# Antibody Fv designs against ribosomal protein L7Ae/L30e/S12e/Gadd45

Target, the L7Ae/L30e/S12e/Gadd45 protein from Halanaerobiales: MINDNNNNKMLVGSKQTLKAIKNNEVKKIFLAEDIDQPLKFKILQAVKNNNIPIEIFASKNELGRVCGIDVSAATAALLK

Starting Fv: VH: QVQLQQSGAELVRPGTSVKISCKASGYPFALYAMGWVKQRPGHGLEWIGDILAGIGLINYNEKFKGKATLTADTSSSTAYMQLSSLTSEDSAVYFCATYISGVWYWGQGTTLTVSS VL: DIQMTQSSSSFSVSLGDRTTITCKASEDISGFLAWFQQKPGNAPRLLISGASKLETGVPSRFSGSGSGKDYTLSITSLQTEDVATYYCQQNVQYPITFGGGTKLEIK

Predicted structure:
């Protein structure tokens, strides 16, 4: 899991993550390699001007697992 | 299997430039950032920057801006670091490294010696 | 920048003994901490990711713990092949930073 100490600071989901990036609330971004390409580009453009580290996982299933959820995840964010 | 193969050792004079290569295999090169690390005796490990070639995103440690230039060629899966205006302070071992699903993979290192 | 401090630059330890190496971050790094082992002439080798996840192929005598700003690498039953320099690294924010290293020696 992405560190149990971060459960209250984790957002999961692409819409929520994009909103949090725009609100300057994000410390670190997590992306699945198999994310839909238009969505991937949208998130990466939002991150480009904010100097936010990005960690990429091999699949949505893997990212979901490390986030501690029962479903796949395309995107997650660690909040400030 | 992830492999990072760096170019060979360099012996150069002060004031010149050098370009170190890192050829990647075993993973989708353009989708993961390639980082560069400097190691000098007594100075430990210093992160220089990284490049995510698929979108042209480059992040530099402010300390190395103007010294290091990171580029990549996705068709050959090769990352490059150019070091300019070399001084003896640039003599070090330089590593490329990539971070995939929580695992760091490292090249073998390239020794740069800047000698007058 | 987040400074990573390893307070001990070296230890001398007997074979078979237990030792711990500490790493302190200047800011909360939320468990985004890796430990690397490096022997002379070699690239660093990843031992622990996410503060506590033991990497495949790393002996179980290695373990990591910690949270917030304070992290520890433990080595039980020290072996001769464990003689190396150990570095911590944070990757929660740019610039990515490393500790100064702790060299482990055998008495």
């Amino acid at each position: 899991m992405i560190n149990d100490n971060n459960n209250n600071k984790m957002l999961v989901g692409s819409k929520q993550t994009l909103k949090a990036i725009k609100n300057n609330e994000v410390k670190k971004i997590f992306l699945a390699e198999d994310i839909d390409q238009p969505l991937k580009f949208k998130i990466l453009q939002a991150v480009k001007n904010n100097n936010i580290p990005i960690e990429i996982f091999a699949s949505k299933n893997e990212l979901g697992r490390v986030c501690g959820i029962d479903v796949s995840a395309a995107t997650a964010a660690l909040l400030k | 299997q992830v492999q990072l193969q760096q170019s060979g050792a360099e012996l150069v004079r002060p004031g010149t430039s050098v370009k170190i290569s890192c050829k990647a295999s075993g993973y989708p090169f353009a989708l993961y950032a390639m980082g560069w690390v400097k190691q000098r005796p007594g100075h430990g490990l210093e992160w220089i920057g990284d490049i995510l070639a698929g979108i042209g995103l480059i992040n530099y440690n402010e300390k190395f801006k103007g010294k290091a230039t990171l580029t990549a060629d996705t068709s050959s899966s090769t990352a490059y670091m150019q070091l300019s205006s070399l001084t003896s302070e640039d003599s070090a071992v330089y590593f490329c490294a990539t971070y995939i699903s929580g695992v760091w993979y490292w090249g073998q290192g390239t020794t740069l010696t800047v000698s007058s | 920048d987040i400074q990573m401090t390893q307070s001990s630059s070296s230890f001398s330890v007997s074979l078979g003994d237990r030792t711990t190496i500490t790493c302190k971050a200047s800011e909360d790094i939320s468990g985004f901490l890796a430990w690397f082992q490096q022997k002379p002439g070699n690239a660093p080798r990843l031992l622990i990711s996410g503060a506590s996840k033991l990497e495949t192929g790393v002996p179980s005598r290695f373990s990591g713990s910690g949270s917030g700003k304070d992290y520890t690498l433990s080595i039980t039953s020290l072996q001769t092949e464990d003689v190396a320099t150990y570095y911590c690294q944070q990757n929660v924010q740019y610039p990515i930073t490393f500790g100064g290293g702790t060299k482990l020696e055998i008495k």

Binder residues are marked HC (heavy chain) or LC (light chain), and unmarked residues belong to the target. Numbering is sequential along each chain and follows no antibody scheme. All structures and changes in binding were predicted by computation, and none was checked by measurement.

The site centered on the target strand I54–F57 and the neighboring strand residues K27, K28, F30 and L78. In the starting Fv, CDR-H3 lay along I54–F57, CDR-H1 met the loop residue E33, and CDR-H2 reached the helix carrying L44. CDR-L1 and CDR-L3 covered the area around K27 and K28. Each design was made from, and compared with, the reference: the best design up to that point, initially the starting Fv.

## 1. LC N91Y

LC N91Y left predicted binding about unchanged, and the starting Fv remained the reference. In CDR-L3, the asparagine had hydrogen-bonded to K28 through both its backbone and its side chain. Tyrosine kept only the backbone bond, a loss with no clear cost in this background.

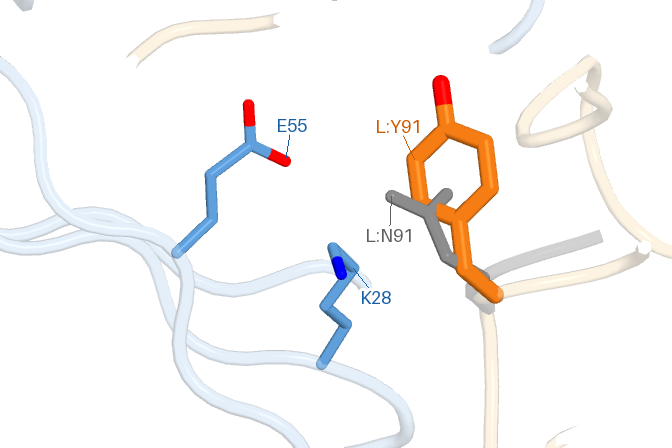
LC N91Y near target K28 and E55, with the old side chain in gray, the new one in orange and target residues in blue. Here and below, any dashes link polar atoms that lie close in one sampled model; the discussion ignores those that don't recur across predictions.

## 2. HC S101K

HC S101K made the Fv far less likely to bind, by the model, and was discarded. This CDR-H3 serine had paired backbone to backbone with I56, rested against F57 and hydrogen-bonded to the backbone of A58. The lysine design could not be placed reliably on the target. A long, charged side chain probably did not fit where the two backbones ran so close.

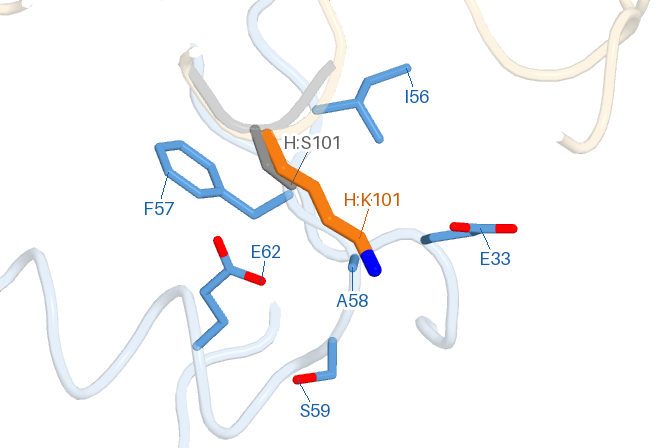
HC S101K laid onto the earlier design's pose, with target I56, F57, A58 and E62.

## 3. HC I55V

With HC I55V, the modelled interface improved, and this design became the reference. Both isoleucine and valine packed from CDR-H2 against L44 on the target helix. Valine is also branched and hydrophobic but one carbon smaller, so it may have fitted more comfortably, although the contacts themselves showed no difference.

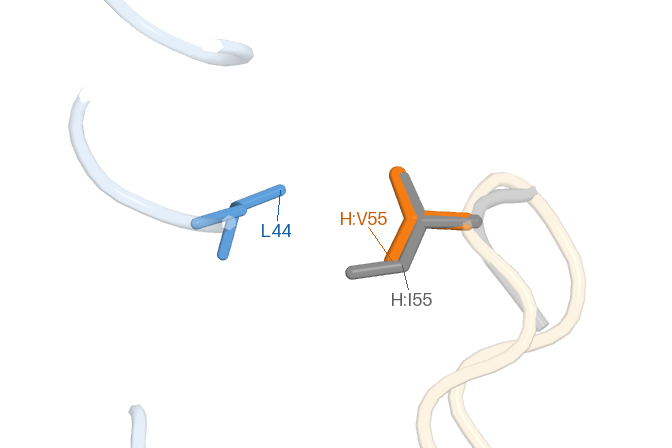
HC I55V beside target L44.

## 4. LC F32W

Predicted binding was greatly reduced by LC F32W, which was dropped. The CDR-L1 phenylalanine had nestled against K28, F30 and L78, a surface suited to a nonpolar ring. With tryptophan, the model found no dependable binding arrangement, suggesting that the larger indole did not fit.

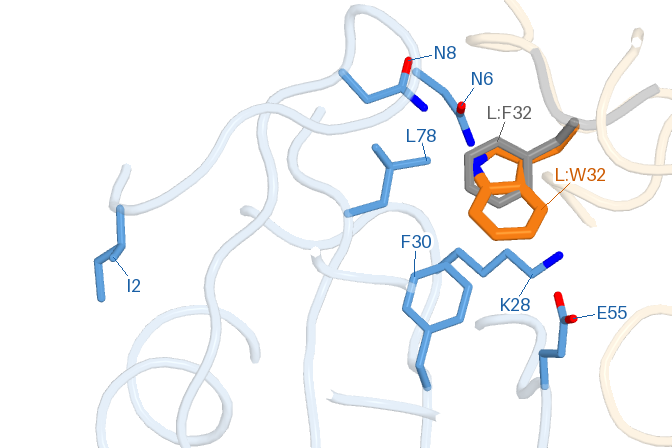
LC F32W among target residues including K28, F30 and L78.

## 5. LC F32Y

The LC F32Y design was predicted to bind much more weakly and was set aside. Tyrosine adds only a hydroxyl to the ring that had met K28, F30 and L78, yet the position of the Fv again became uncertain. Together with the tryptophan result, this suggested a snug site with little tolerance for extra bulk or polarity.

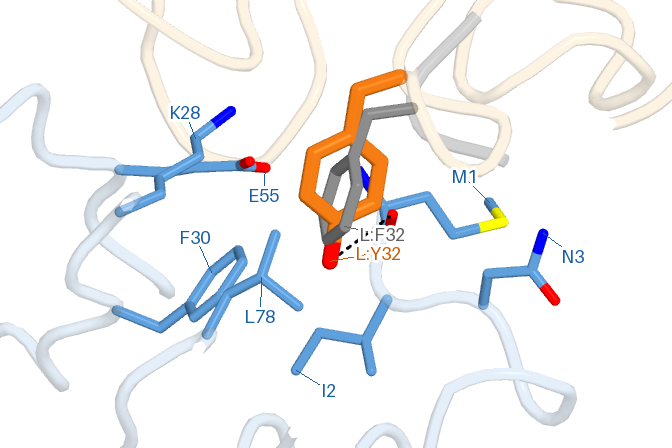
LC F32Y with target K28, F30, E55 and L78 nearby.

## 6. HC G102R

HC G102R was predicted to boost binding greatly and joined HC I55V in the reference. The CDR-H3 glycine had offered only a backbone hydrogen bond to E55. Arginine formed a salt bridge with E55 and lay against I2 and F57. Elsewhere, LC D28 lost its salt bridge with K9, and LC S30 its backbone bond to N6.

The gain may have come from giving this position a side chain able to engage E55, or from steadying the loop by replacing a flexible glycine.

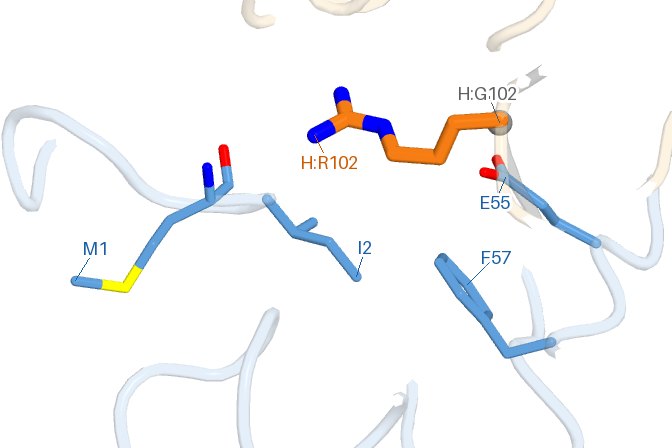
HC G102R next to target I2, E55 and F57.

## 7. HC Y32V

The modelled interface deteriorated with HC Y32V, so the reference stood. In CDR-H1, the tyrosine had hydrogen-bonded to E33 and packed against both E33 and I56. Valine, short and unable to donate a side-chain hydrogen bond, kept only I56. HC L57 gained contact with K48 and LC S30 a hydrogen bond to N8, but these apparently did not make up for losing E33.

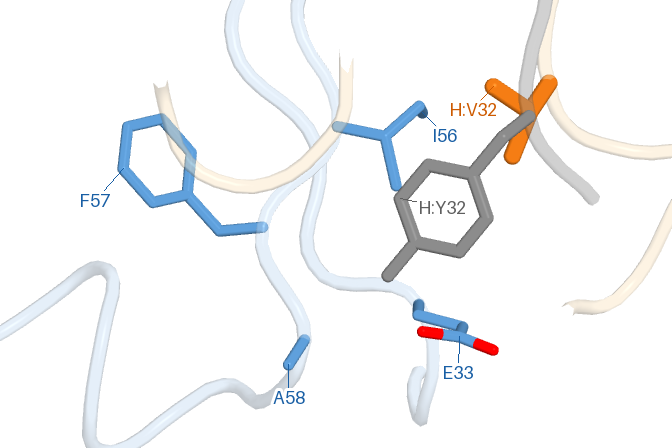
HC Y32V facing target E33 and I56.

## 8. HC P28T

HC P28T was predicted to diminish binding and was not kept. The CDR-H1 proline had only grazed E33, whereas threonine hydrogen-bonded to it, so the contacts did not explain the result. Proline restricts the backbone and may have helped hold the loop in shape.

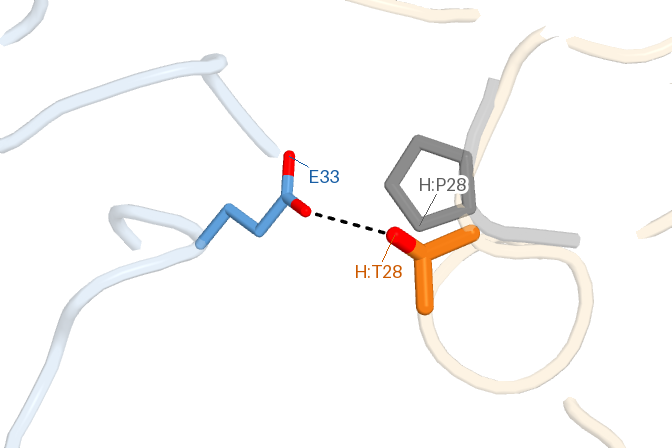
HC P28T beside target E33.

## 9. HC R102S

After HC R102S, predicted binding was essentially unchanged, and arginine stayed in the reference. Serine gave up the salt bridge and the packing against I2 and F57, but hydrogen-bonded to E55 through both backbone and side chain. The bonds from LC D28 to K9 and from LC S30 to N6 returned.

Since so small a residue did about as well, the earlier gain over glycine probably did not require arginine's charge or length. Both residues reached E55 with a side chain, and both allow less backbone freedom than glycine.

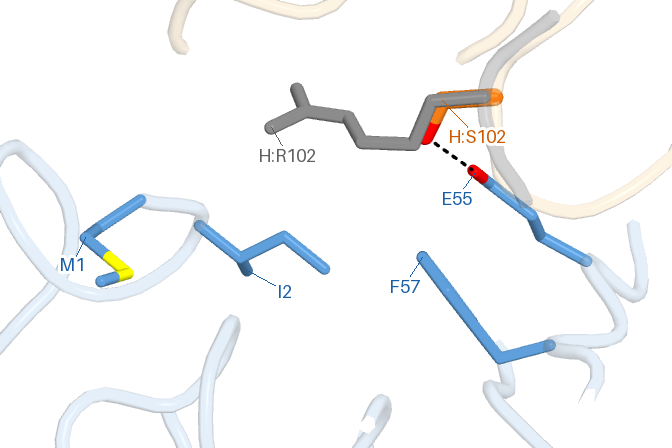
HC R102S with target I2, E55 and F57.

## 10. LC D28N

LC D28N made no clear difference to predicted binding and was not adopted. The CDR-L1 aspartate had made a backbone hydrogen bond to K27, which the asparagine only brushed. Contacts appeared between HC L57 and K48, LC S30 and N8, and the LC G68 backbone and N6. The negative charge seemed dispensable, consistent with a salt bridge to K9 that the reference had already lost.

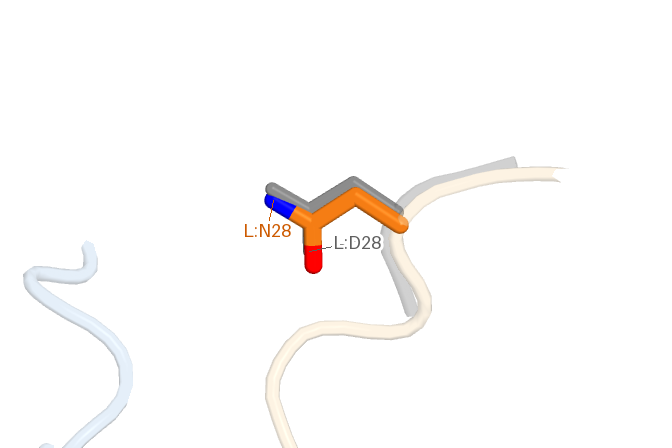
LC D28N, with no target residue close enough to be drawn.

## 11. LC N91Y

Made in a reference now carrying HC I55V and HC G102R, LC N91Y reduced predicted binding and was rejected. As in design 1, tyrosine kept the backbone bond to K28 and lost the side-chain bond, while this time LC D28 regained its salt bridge with K9. The local change was the same in both designs, so it did not explain why the cost appeared only here. The effect seemed to depend on the background.

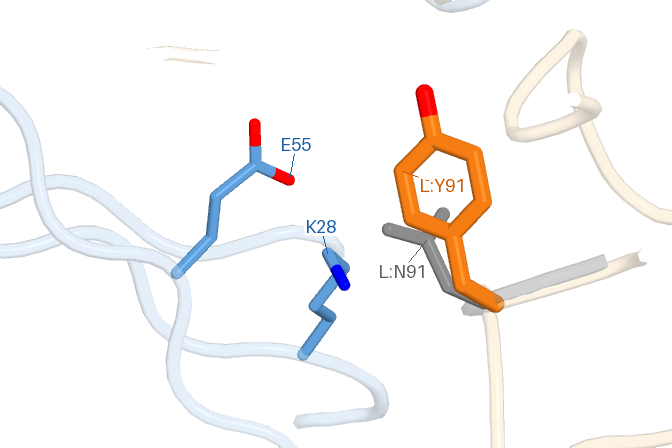
LC N91Y near target K28 and E55.

## 12. HC Y32F

With HC Y32F, the Fv was predicted to bind more weakly, and tyrosine was retained. Phenylalanine still packed against E33 and I56 and also reached F57, but it could not hydrogen-bond to E33. HC L52 gained contact with I56, HC L57 with K48 and LC S30 with N8, while LC Y94 lost N51 and I52. Valine and phenylalanine both removed the bond to E33, which pointed to the tyrosine hydroxyl as important.

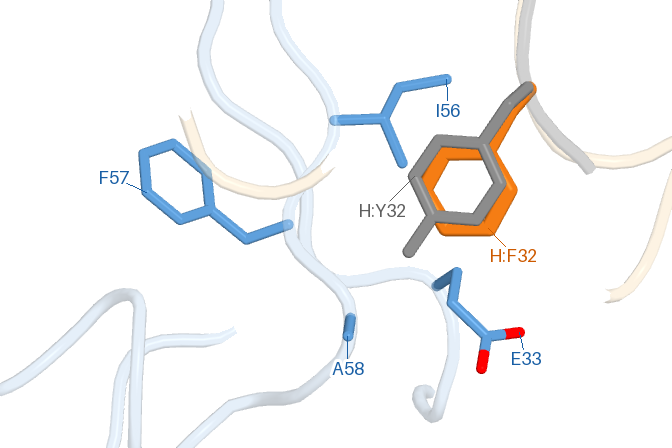
HC Y32F with target E33, I56 and F57.

## 13. LC S52E

Predicted binding stayed about level with LC S52E, leaving the reference as it was. This CDR-L2 serine had been in marginal contact with D4, and glutamate made no lasting contact with the target. The position probably lay too far toward the edge for the added charge to matter.

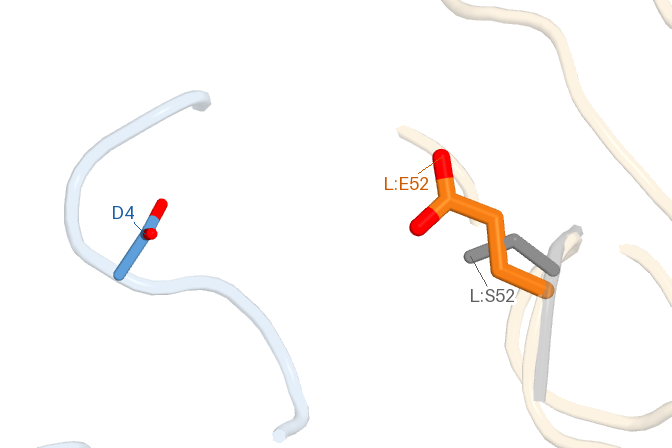
LC S52E near target D4.

## 14. HC A33F

The HC A33F design was predicted to bind more tightly and became the reference. Alanine at this CDR-H1 position had made no consistent contact. Phenylalanine reached I54 and I56, whose side chains lie on the same face of the strand. The ring probably covered a hydrophobic patch that a methyl group was too short to reach.

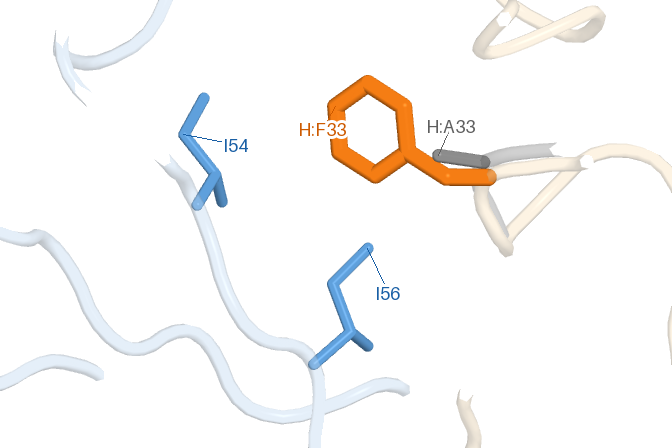
HC A33F against target I54 and I56.

## 15. HC P28T

Repeated in the reference containing HC A33F, HC P28T again made binding less likely, by the model, and was discarded. This time both proline and threonine only skimmed E33. Threonine had thus fared worse with or without a hydrogen bond, supporting the idea that proline mattered for loop shape.

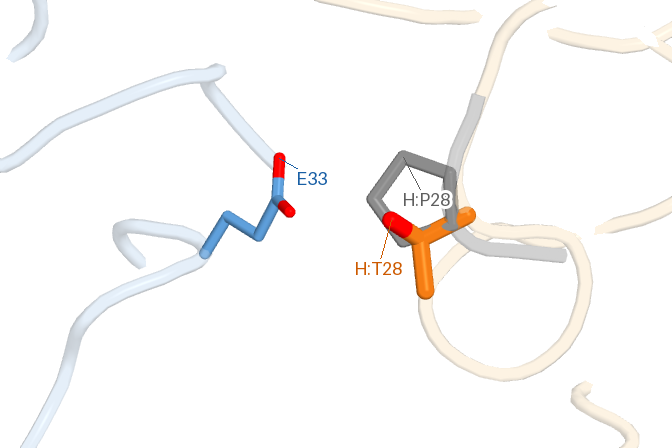
HC P28T near target E33.

## 16. HC L31I

HC L31I reduced predicted binding and was not carried forward. Both residues packed from CDR-H1 against E33, so the contacts offered no explanation. Isoleucine branches closer to the backbone than leucine and may have suited the loop less well.

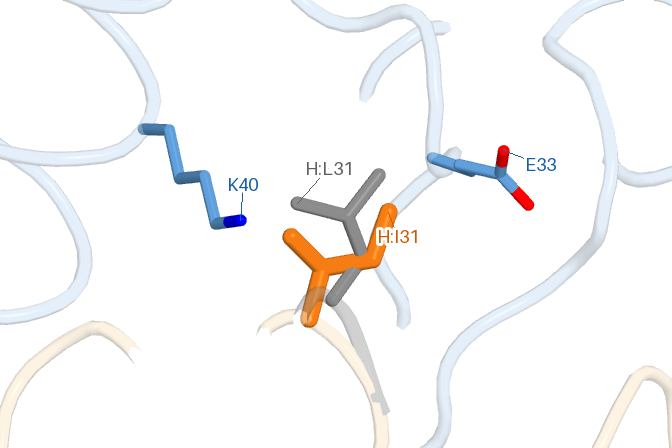
HC L31I with target E33 and K40.

## 17. LC S30E

LC S30E left the Fv about as likely to bind, by the model, and the reference was retained. The CDR-L1 serine had lightly touched N8 and K27. Glutamate formed salt bridges with K9 and K27, packed against K9, and hydrogen-bonded through its backbone to N3 and N6. HC R102 also gained a bond to the backbone of I2, and the LC G31 backbone a bond to N3.

These additions brought no clear benefit, perhaps because polar groups at an exposed edge are already well satisfied by water.

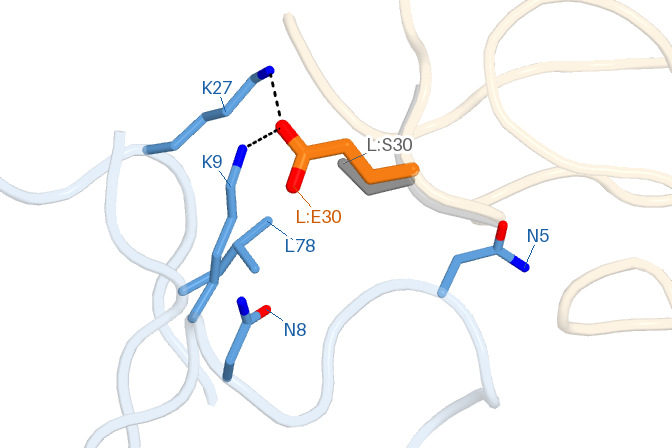
LC S30E near target N8, K9 and K27.

## The resulting Fv

The best overall was design 14, carrying HC I55V, HC G102R and HC A33F: VH: QVQLQQSGAELVRPGTSVKISCKASGYPFALYFMGWVKQRPGHGLEWIGDILAGVGLINYNEKFKGKATLTADTSSSTAYMQLSSLTSEDSAVYFCATYISRVWYWGQGTTLTVSS VL: DIQMTQSSSSFSVSLGDRTTITCKASEDISGFLAWFQQKPGNAPRLLISGASKLETGVPSRFSGSGSGKDYTLSITSLQTEDVATYYCQQNVQYPITFGGGTKLEIK

Its predicted binding was greatly improved over the start, and its interface was modelled with confidence. HC V55 now touched F41 as well as L44, and HC S101 also hydrogen-bonded to E62. HC R102 packed against F57 without the salt bridge seen earlier.

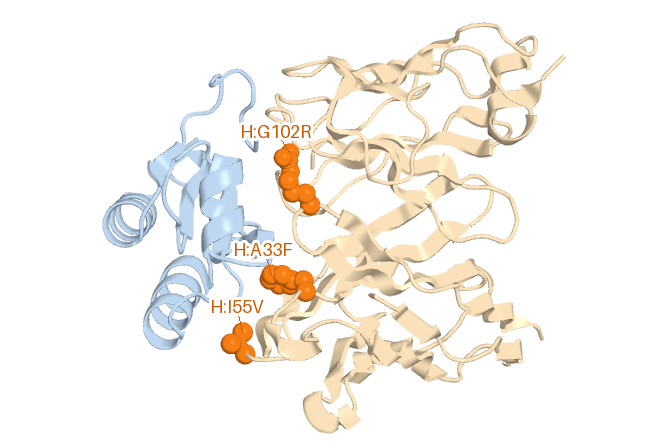
The whole final complex, with the target in pale blue, the binder in pale orange and side chains that differ from the start as orange spheres.

## What the predictions favored

Along the I54–F57 strand, the predictions favored a small serine at HC 101 for backbone pairing with I56, arginine or serine over glycine at HC 102, and phenylalanine at HC 33 to cover I54 and I56. Near E33, they favored a hydrogen-bonding tyrosine at HC 32, with proline at HC 28 and leucine at HC 31. Against L44, valine was preferred to isoleucine at HC 55.

On the light chain, they favored phenylalanine at LC 32 against K28, F30 and L78, and asparagine at LC 91 to bond with K28. HC Y99, LC V92 and LC Y94 also contacted the target but were never varied.

The changes most clearly to avoid were lysine at HC 101 and a larger or more polar ring at LC 32, followed by loss of the HC Y32 hydroxyl. Altering charge at the periphery, at LC 28, LC 30 or LC 52, offered no clear predicted gain.